User: A tryptophan on a strand of the target marks one end of this binding site. The target is a DUF4124 domain-containing protein from Pseudomonadota, and the binder is a 68-residue minibinder.

Target: MKWKTAPWIVFLLLTWTAADADHVYGWIDQQGNVQYADRPPAQRPGQRYLPPVPPSVEERIEQAELEAWHHKVAAYEKLQAEMREAAVRLEAEEEMRQRYCEDAHAHLVYFSYPGRQYVRLGITGEWTAVESEERAALIGHWQKMVDELCE

Starting binder: GPDFEKMTMDEAYSTFVTLAGKLDRKSLEVYASDISEEEKEEIVSEYQKEQDFLQNLFDDAVEKMAKQ

Structure prediction before any mutation:
Amino acid sequence: MKWKTAPWIVFLLLTWTAADADHVYGWIDQQGNVQYADRPPAQRPGQRYLPPVPPSVEERIEQAELEAWHHKVAAYEKLQAEMREAAVRLEAEEEMRQRYCEDAHAHLVYFSYPGRQYVRLGITGEWTAVESEERAALIGHWQKMVDELCE
Amino acid sequence: GPDFEKMTMDEAYSTFVTLAGKLDRKSLEVYASDISEEEKEEIVSEYQKEQDFLQNLFDDAVEKMAKQ
Repeated sequence: MKWKTAPWIVFLLLTWTAADADHVYGWIDQQGNVQYADRPPAQRPGQRYLPPVPPSVEERIEQAELEAWHHKVAAYEKLQAEMREAAVRLEAEEEMRQRYCEDAHAHLVYFSYPGRQYVRLGITGEWTAVESEERAALIGHWQKMVDELCE
Repeated sequence: GPDFEKMTMDEAYSTFVTLAGKLDRKSLEVYASDISEEEKEEIVSEYQKEQDFLQNLFDDAVEKMAKQ
């Protein structure tokens, strides 16, 4: 855990130590690293010491970091859900487009088939012969639909 | 078979054209295949019978709907 570097609160956790310490004591060790303890370290000449930090401040910082982590996890989960919904919608749209493509192709083939007399439904419900010019327009229309839908 | 009598005229026409066009495509695919000419004629003849049957269903339904 990178942003939460302490899986165990060695210097922050001890709940039954609330009665033991008002402060956390800090110093810079011989390697130059910052160290903390809940008790004063032995005083050594040349040792650099840091100001004490109250335990309640450390608890507030830890809670804020945990809450921030929860917000990041929640945001990530929401994004993943939105991506899944978008993928489902895209797949459904592609399936519908494929069905319209098949329909358009069938219409194109029907009007293009040689040796057939074509009829259409008139405005008043009667059957009317499809003239050569109208047939060519139907072929053109359905060819355009195939070009747009069938890629 | 499709139940054209339960459709509007426009729906029945569009459905008929779609189904007939699919049979036409099957016939064209057979003609483009590598089988013998005798086999092509046999298969296409069966598709033509299916299309004739479909045409008769459609014509009958249209006639009934026109008289309602």

How do the two fit together?

Model: All structures and binding effects here are computed rather than measured, reflecting how a structure prediction model judges the interface. The target's site residues are all numbered above 100, so lower numbers belong to the binder.

That tryptophan, W127, meets Y13 from the binder's first helix and F58 and V62 from its second. The first helix also lies against a target helix, with F16, V17 and A20 gathered around Y110. Further along, binder D24 and Q51 reach R116 in a target loop. Each mutant is compared with its parent, the best design so far.

User: What does F58L do?

Model: F58, in the second helix, rests against target W127. The change is predicted to be strongly deleterious, and the binder has no reliable placement. Leucine is smaller and lacks a flat ring, so it may give the tryptophan too little support in this parent.

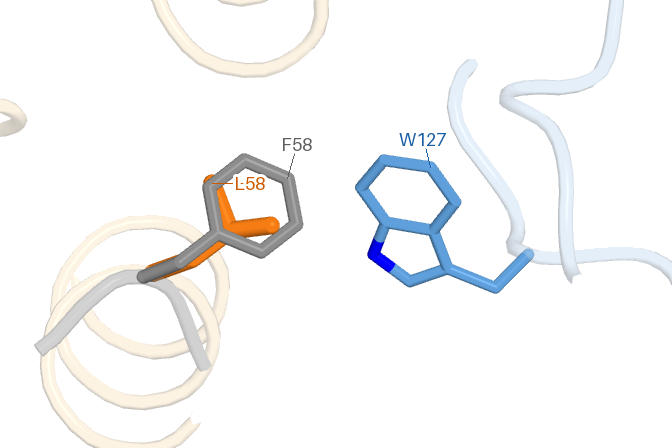
F58L overlaid on the parent's pose near W127, with the old side chain gray, the new one orange and target residues blue. These views use one predicted model apiece and draw its polar contacts as dashes; the discussion ignores those that don't recur across predictions.

User: What about V17Y?

Model: V17, in the first helix, nestles among H107, Y110 and F111 of the target helix. Tyrosine is predicted to be very harmful, leaving no convincing complex. Its large ring probably cannot fit the space that valine fills.

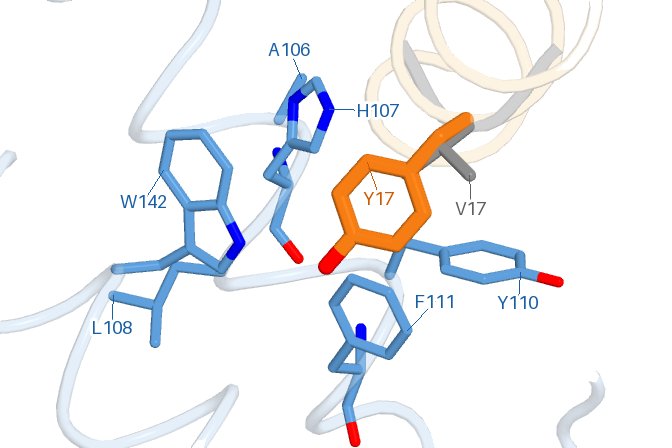
V17Y overlaid on the parent's pose, among target H107, Y110 and F111.

User: And a tyrosine one turn along, G21Y?

Model: G21 only grazes target A106, V109 and Y110. This mutant is predicted to be severely deleterious, and its position on the target becomes uncertain. Having no side chain, glycine likely lets the helices approach closely, whereas a ring would wedge them apart.

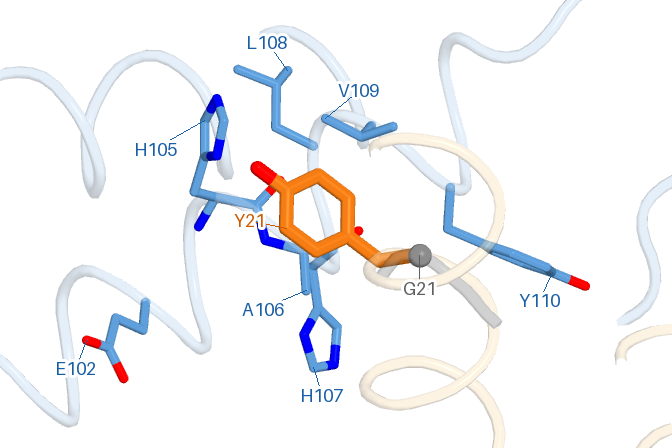
G21Y overlaid on the parent's pose, facing target A106, V109 and Y110.

User: How does D24N fare?

Model: D24, in the first helix, lies against target Y113 and forms a salt bridge with R116. The prediction is that asparagine is very harmful, with no dependable binding arrangement. Because it keeps nearly the same shape but is uncharged, the attraction to R116 appears important.

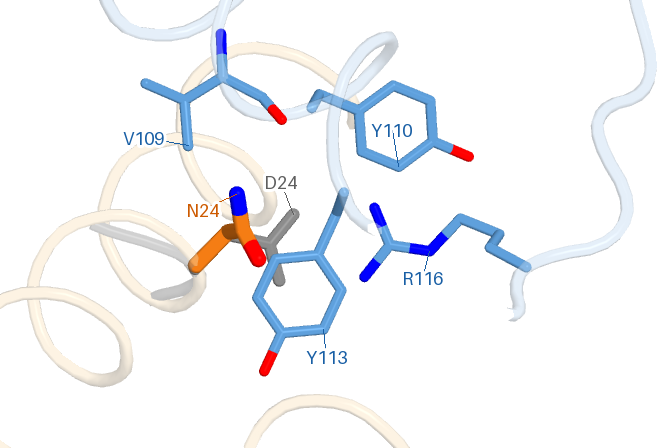
D24N overlaid on the parent's pose, beside target Y113 and R116.

User: What happens with G21D?

Model: The glycine sits just within reach of target A106, V109 and Y110. Aspartate is predicted to be strongly deleterious, and no clear docking emerges. Even a short side chain may crowd this gap, and burying a charge without a partner would add to the cost.

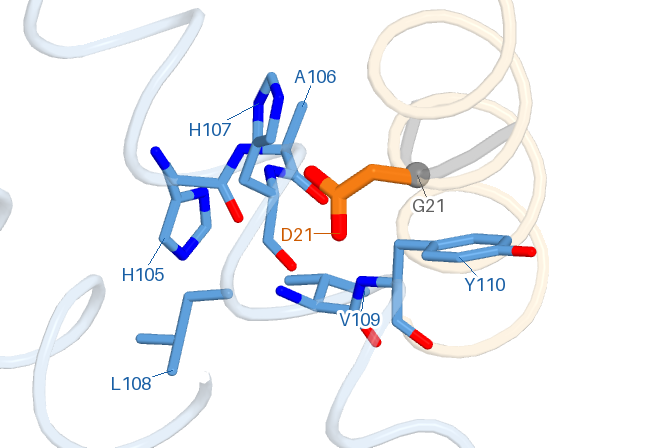
G21D overlaid on the parent's pose, near target A106, V109 and Y110.

User: And F58Y?

Model: The parent's phenylalanine contacts target W127. Adding a hydroxyl is predicted to be very harmful, and the binder cannot be placed with confidence. An aromatic ring alone is evidently not enough. The polar tip may be hard to accommodate, though there are no reliable contacts to confirm that.

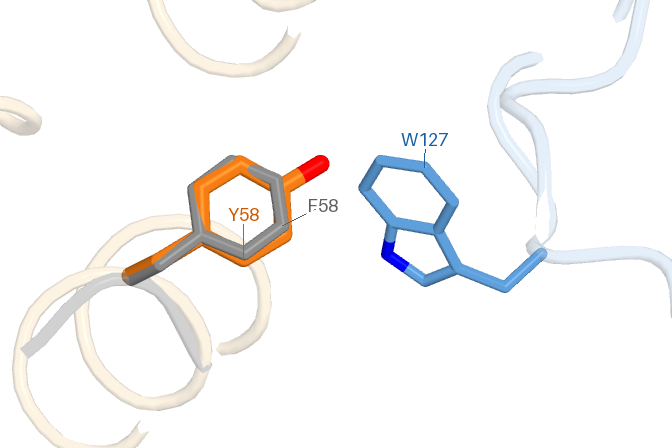
F58Y overlaid on the parent's pose, next to target W127.

User: What does M9F do?

Model: M9, early in the first helix, touches L121 on a target strand. Phenylalanine is predicted to be neutral, so the parent stays. The ring touches L121 too, suggesting that either side chain can cover this spot.

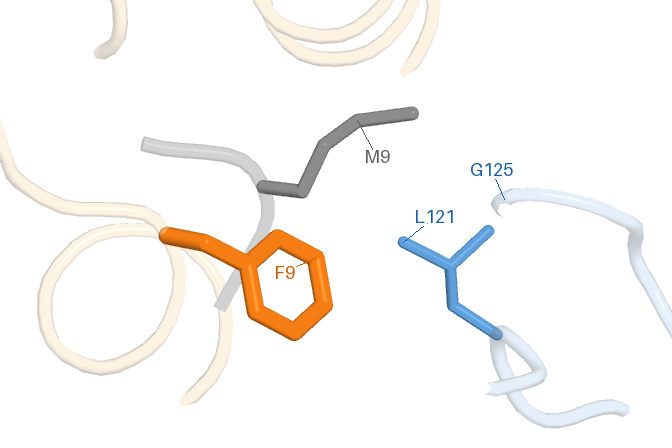
M9F with target L121 and G125.

User: How about A66K?

Model: A66, near the end of the second helix, has no consistent contact with the target. Lysine is predicted to be beneficial, and this mutant becomes the parent. K66 reaches target G125, so its longer side chain probably extends the interface to a surface that alanine cannot touch. The modelled contact is packing, with no salt bridge to the neighbouring E126.

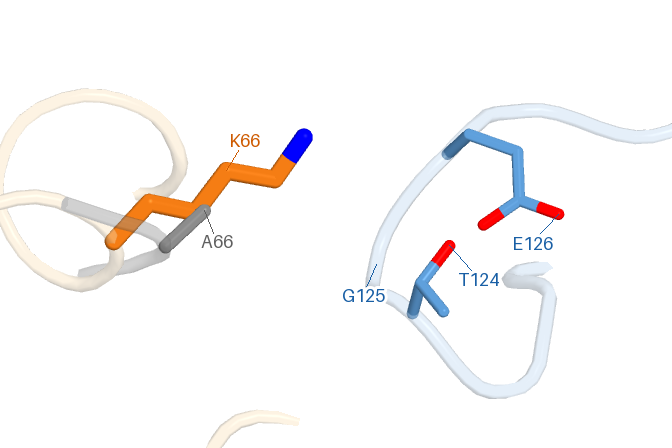
A66K near target T124, G125 and E126, with the old binder overlaid on the new pose.

User: On that parent, what does D24W/F58L do?

Model: D24 contacts target Y113 and pairs with R116, while F58 leans on W127. Together the changes are predicted to be severely deleterious, with no trustworthy complex. Tryptophan removes the charge and adds bulk, but F58L alone is already unfavorable in the starting binder, so the loss cannot be assigned to either change.

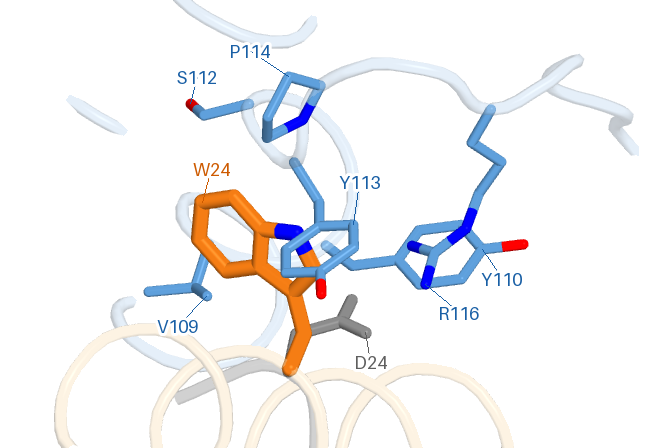
D24W from the double mutant, overlaid on the parent's pose near target Y110, Y113 and R116.

User: And V17N/D24E?

Model: In this parent V17 touches target H107 and Y110, and D24 meets Y113 and R116. The pair is predicted to be very harmful, leaving the binding mode unresolved. Asparagine brings a polar amide among rings, and glutamate moves the charge outward. Either could be responsible.

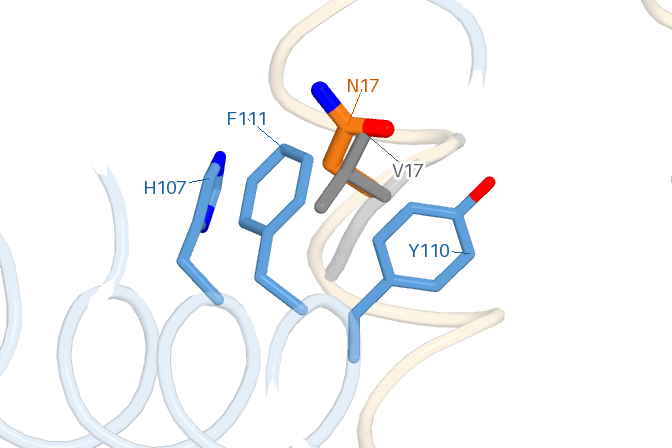
V17N from the double mutant, overlaid on the parent's pose among target H107, Y110 and F111.

User: What about D24E alone?

Model: Aspartate sits against target Y113 while bridging to R116. Glutamate by itself is predicted to be strongly deleterious, again without a reliable placement. It keeps the charge but is one methylene longer, so alongside D24N it suggests that both charge and reach matter. It also means the preceding mutant says little about V17N.

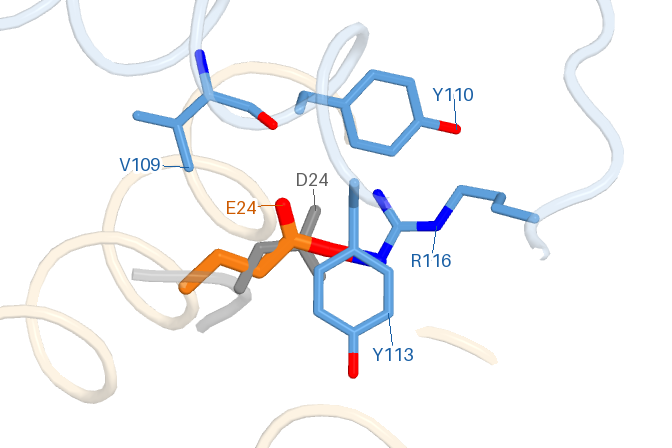
D24E with target V109, Y110, Y113 and R116.

User: How does G21Y fare with K66 present?

Model: G21 still just brushes target A106, V109 and Y110. Tyrosine is again predicted to be very harmful, and no credible complex forms in the model. An extra contact elsewhere apparently cannot offset crowding between the helices.

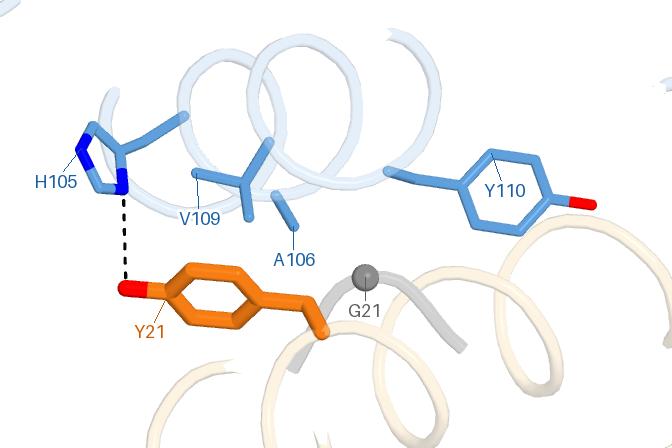
G21Y with target H105, A106, V109 and Y110.

User: What does R25I do?

Model: R25, in the first helix, lies against target H105 and hydrogen bonds to it. The change is predicted to be helpful and is carried forward with A66K. I25 gives up the hydrogen bond but still touches H105 and adds A106 and V109. A compact hydrophobic side chain probably suits this largely nonpolar patch better than a long, charged one.

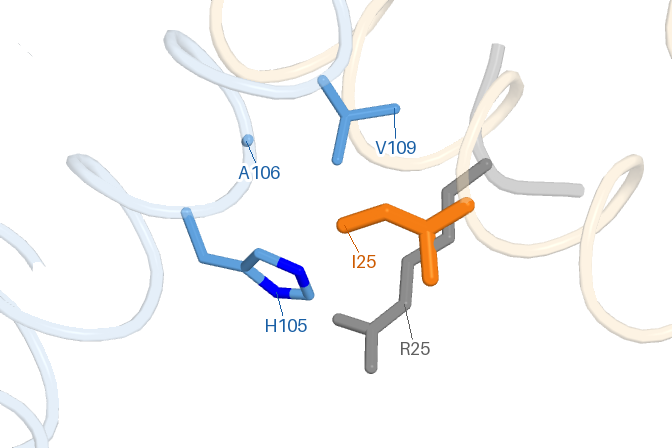
R25I with target H105, A106 and V109.

User: And V17P?

Model: Valine contacts target H107, Y110 and F111. Proline is predicted to be deleterious, so V17 stays. P17 keeps the same partners, while binder S14 gains a backbone hydrogen bond to H107 and K66 reaches L121. However, binder Y13 loses its hydrogen bond to the backbone of V119. Proline may distort the first helix enough to shift Y13, one turn away.

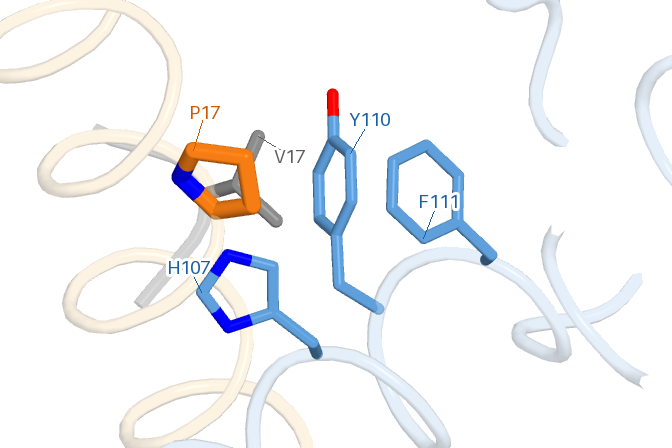
V17P with target H107, Y110 and F111.

User: What about M9N?

Model: The methionine rests on target L121. Asparagine is predicted to be harmless but brings no advantage, and the parent keeps M9. N9 still touches L121, and binder Y13 picks up a contact with R120. With both an aromatic ring and a small amide tolerated, this position seems undemanding.

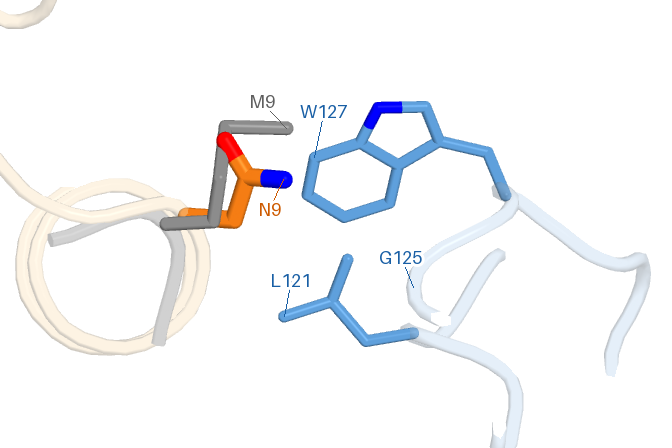
M9N with target L121, G125 and W127.

User: What happens with F58L/D59K?

Model: F58 lies against target W127, and its neighbour D59 has no steady partner on the target. The combination is predicted to be beneficial and becomes the parent. L58 keeps the W127 contact, while K59 only skims that ring. Elsewhere, binder M9 gains I123 and G125, and Y13 gains R120.

The binder may be settling differently against the target strands. F58L alone is strongly unfavorable in the starting design, so its effect seems to depend on context. That context now includes I25 and K66 as well as K59, and no mutant isolates which part of the pair brings the gain.

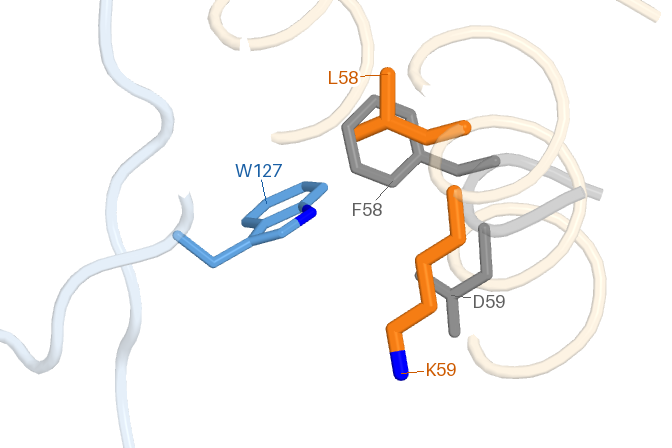
F58L/D59K with target W127.

User: And V17E?

Model: V17 remains tucked among target H107, Y110 and F111. Glutamate is predicted to be harmful and is not kept. E17 retains those contacts, hydrogen bonds to H107 and forms a salt bridge with R120. Other hydrogen bonds appear, from binder Y13 to the L121 backbone, from the S14 backbone to H107 and from E63 to W127. Meanwhile, M9 loses L121, I123 and G125. The cost of partly burying a charge, perhaps with that lost packing, likely outweighs the new polar contacts.

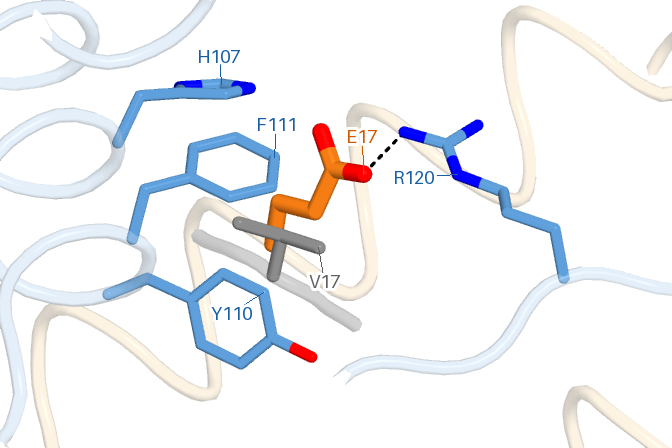
V17E with target H107, Y110, F111 and R120.

User: Which design is best overall?

Model: It is R25I/F58L/D59K/A66K. Together these changes are predicted to be strongly beneficial relative to the start, and the interface is modelled with confidence.

Final binder: GPDFEKMTMDEAYSTFVTLAGKLDIKSLEVYASDISEEEKEEIVSEYQKEQDFLQNLLKDAVEKMKKQ

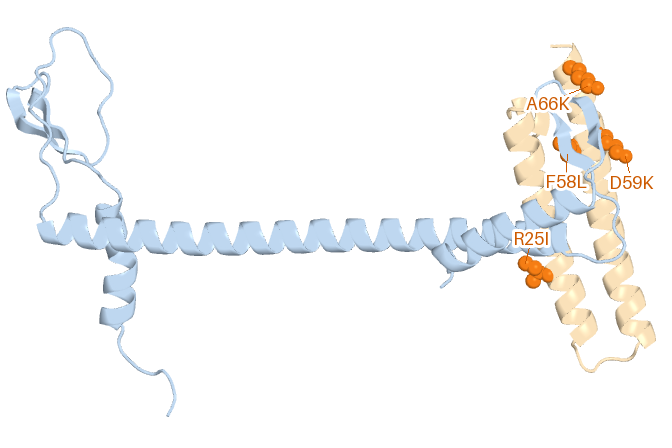
The final complex, with the target pale blue, the binder pale orange and side chains that differ from the start as orange spheres.

User: So what does this target want from a binder?

Model: The predictions favor a close, mostly nonpolar fit along the target helix: compact valine at binder position 17, glycine at 21 and hydrophobic isoleucine at 25, against H105 and V109. At the target loop, they favor aspartate at 24, which seems to have both the charge and the length for R116.

Several binder residues contribute in the model but are never varied. F16 and A20 meet Y110, S27 and L28 meet Y113, and Y13, S14 and Q51 hydrogen bond to the V119 backbone, H107 and R116, respectively.

Along the target strands, the predictions favor hydrophobic cover for W127 from positions 58 and 62, with leucine at 58 favored only in the design that also carries I25, K59 and K66. Lysine at 66 extends the contact to G125, while position 9 accepts varied side chains.

They disfavor tyrosine or aspartate at 21, a large ring, proline or a negative charge at 17, a neutral or longer replacement for D24, and tyrosine at 58. Extra hydrogen bonds are no guarantee of better predicted binding if they come at the expense of the fit.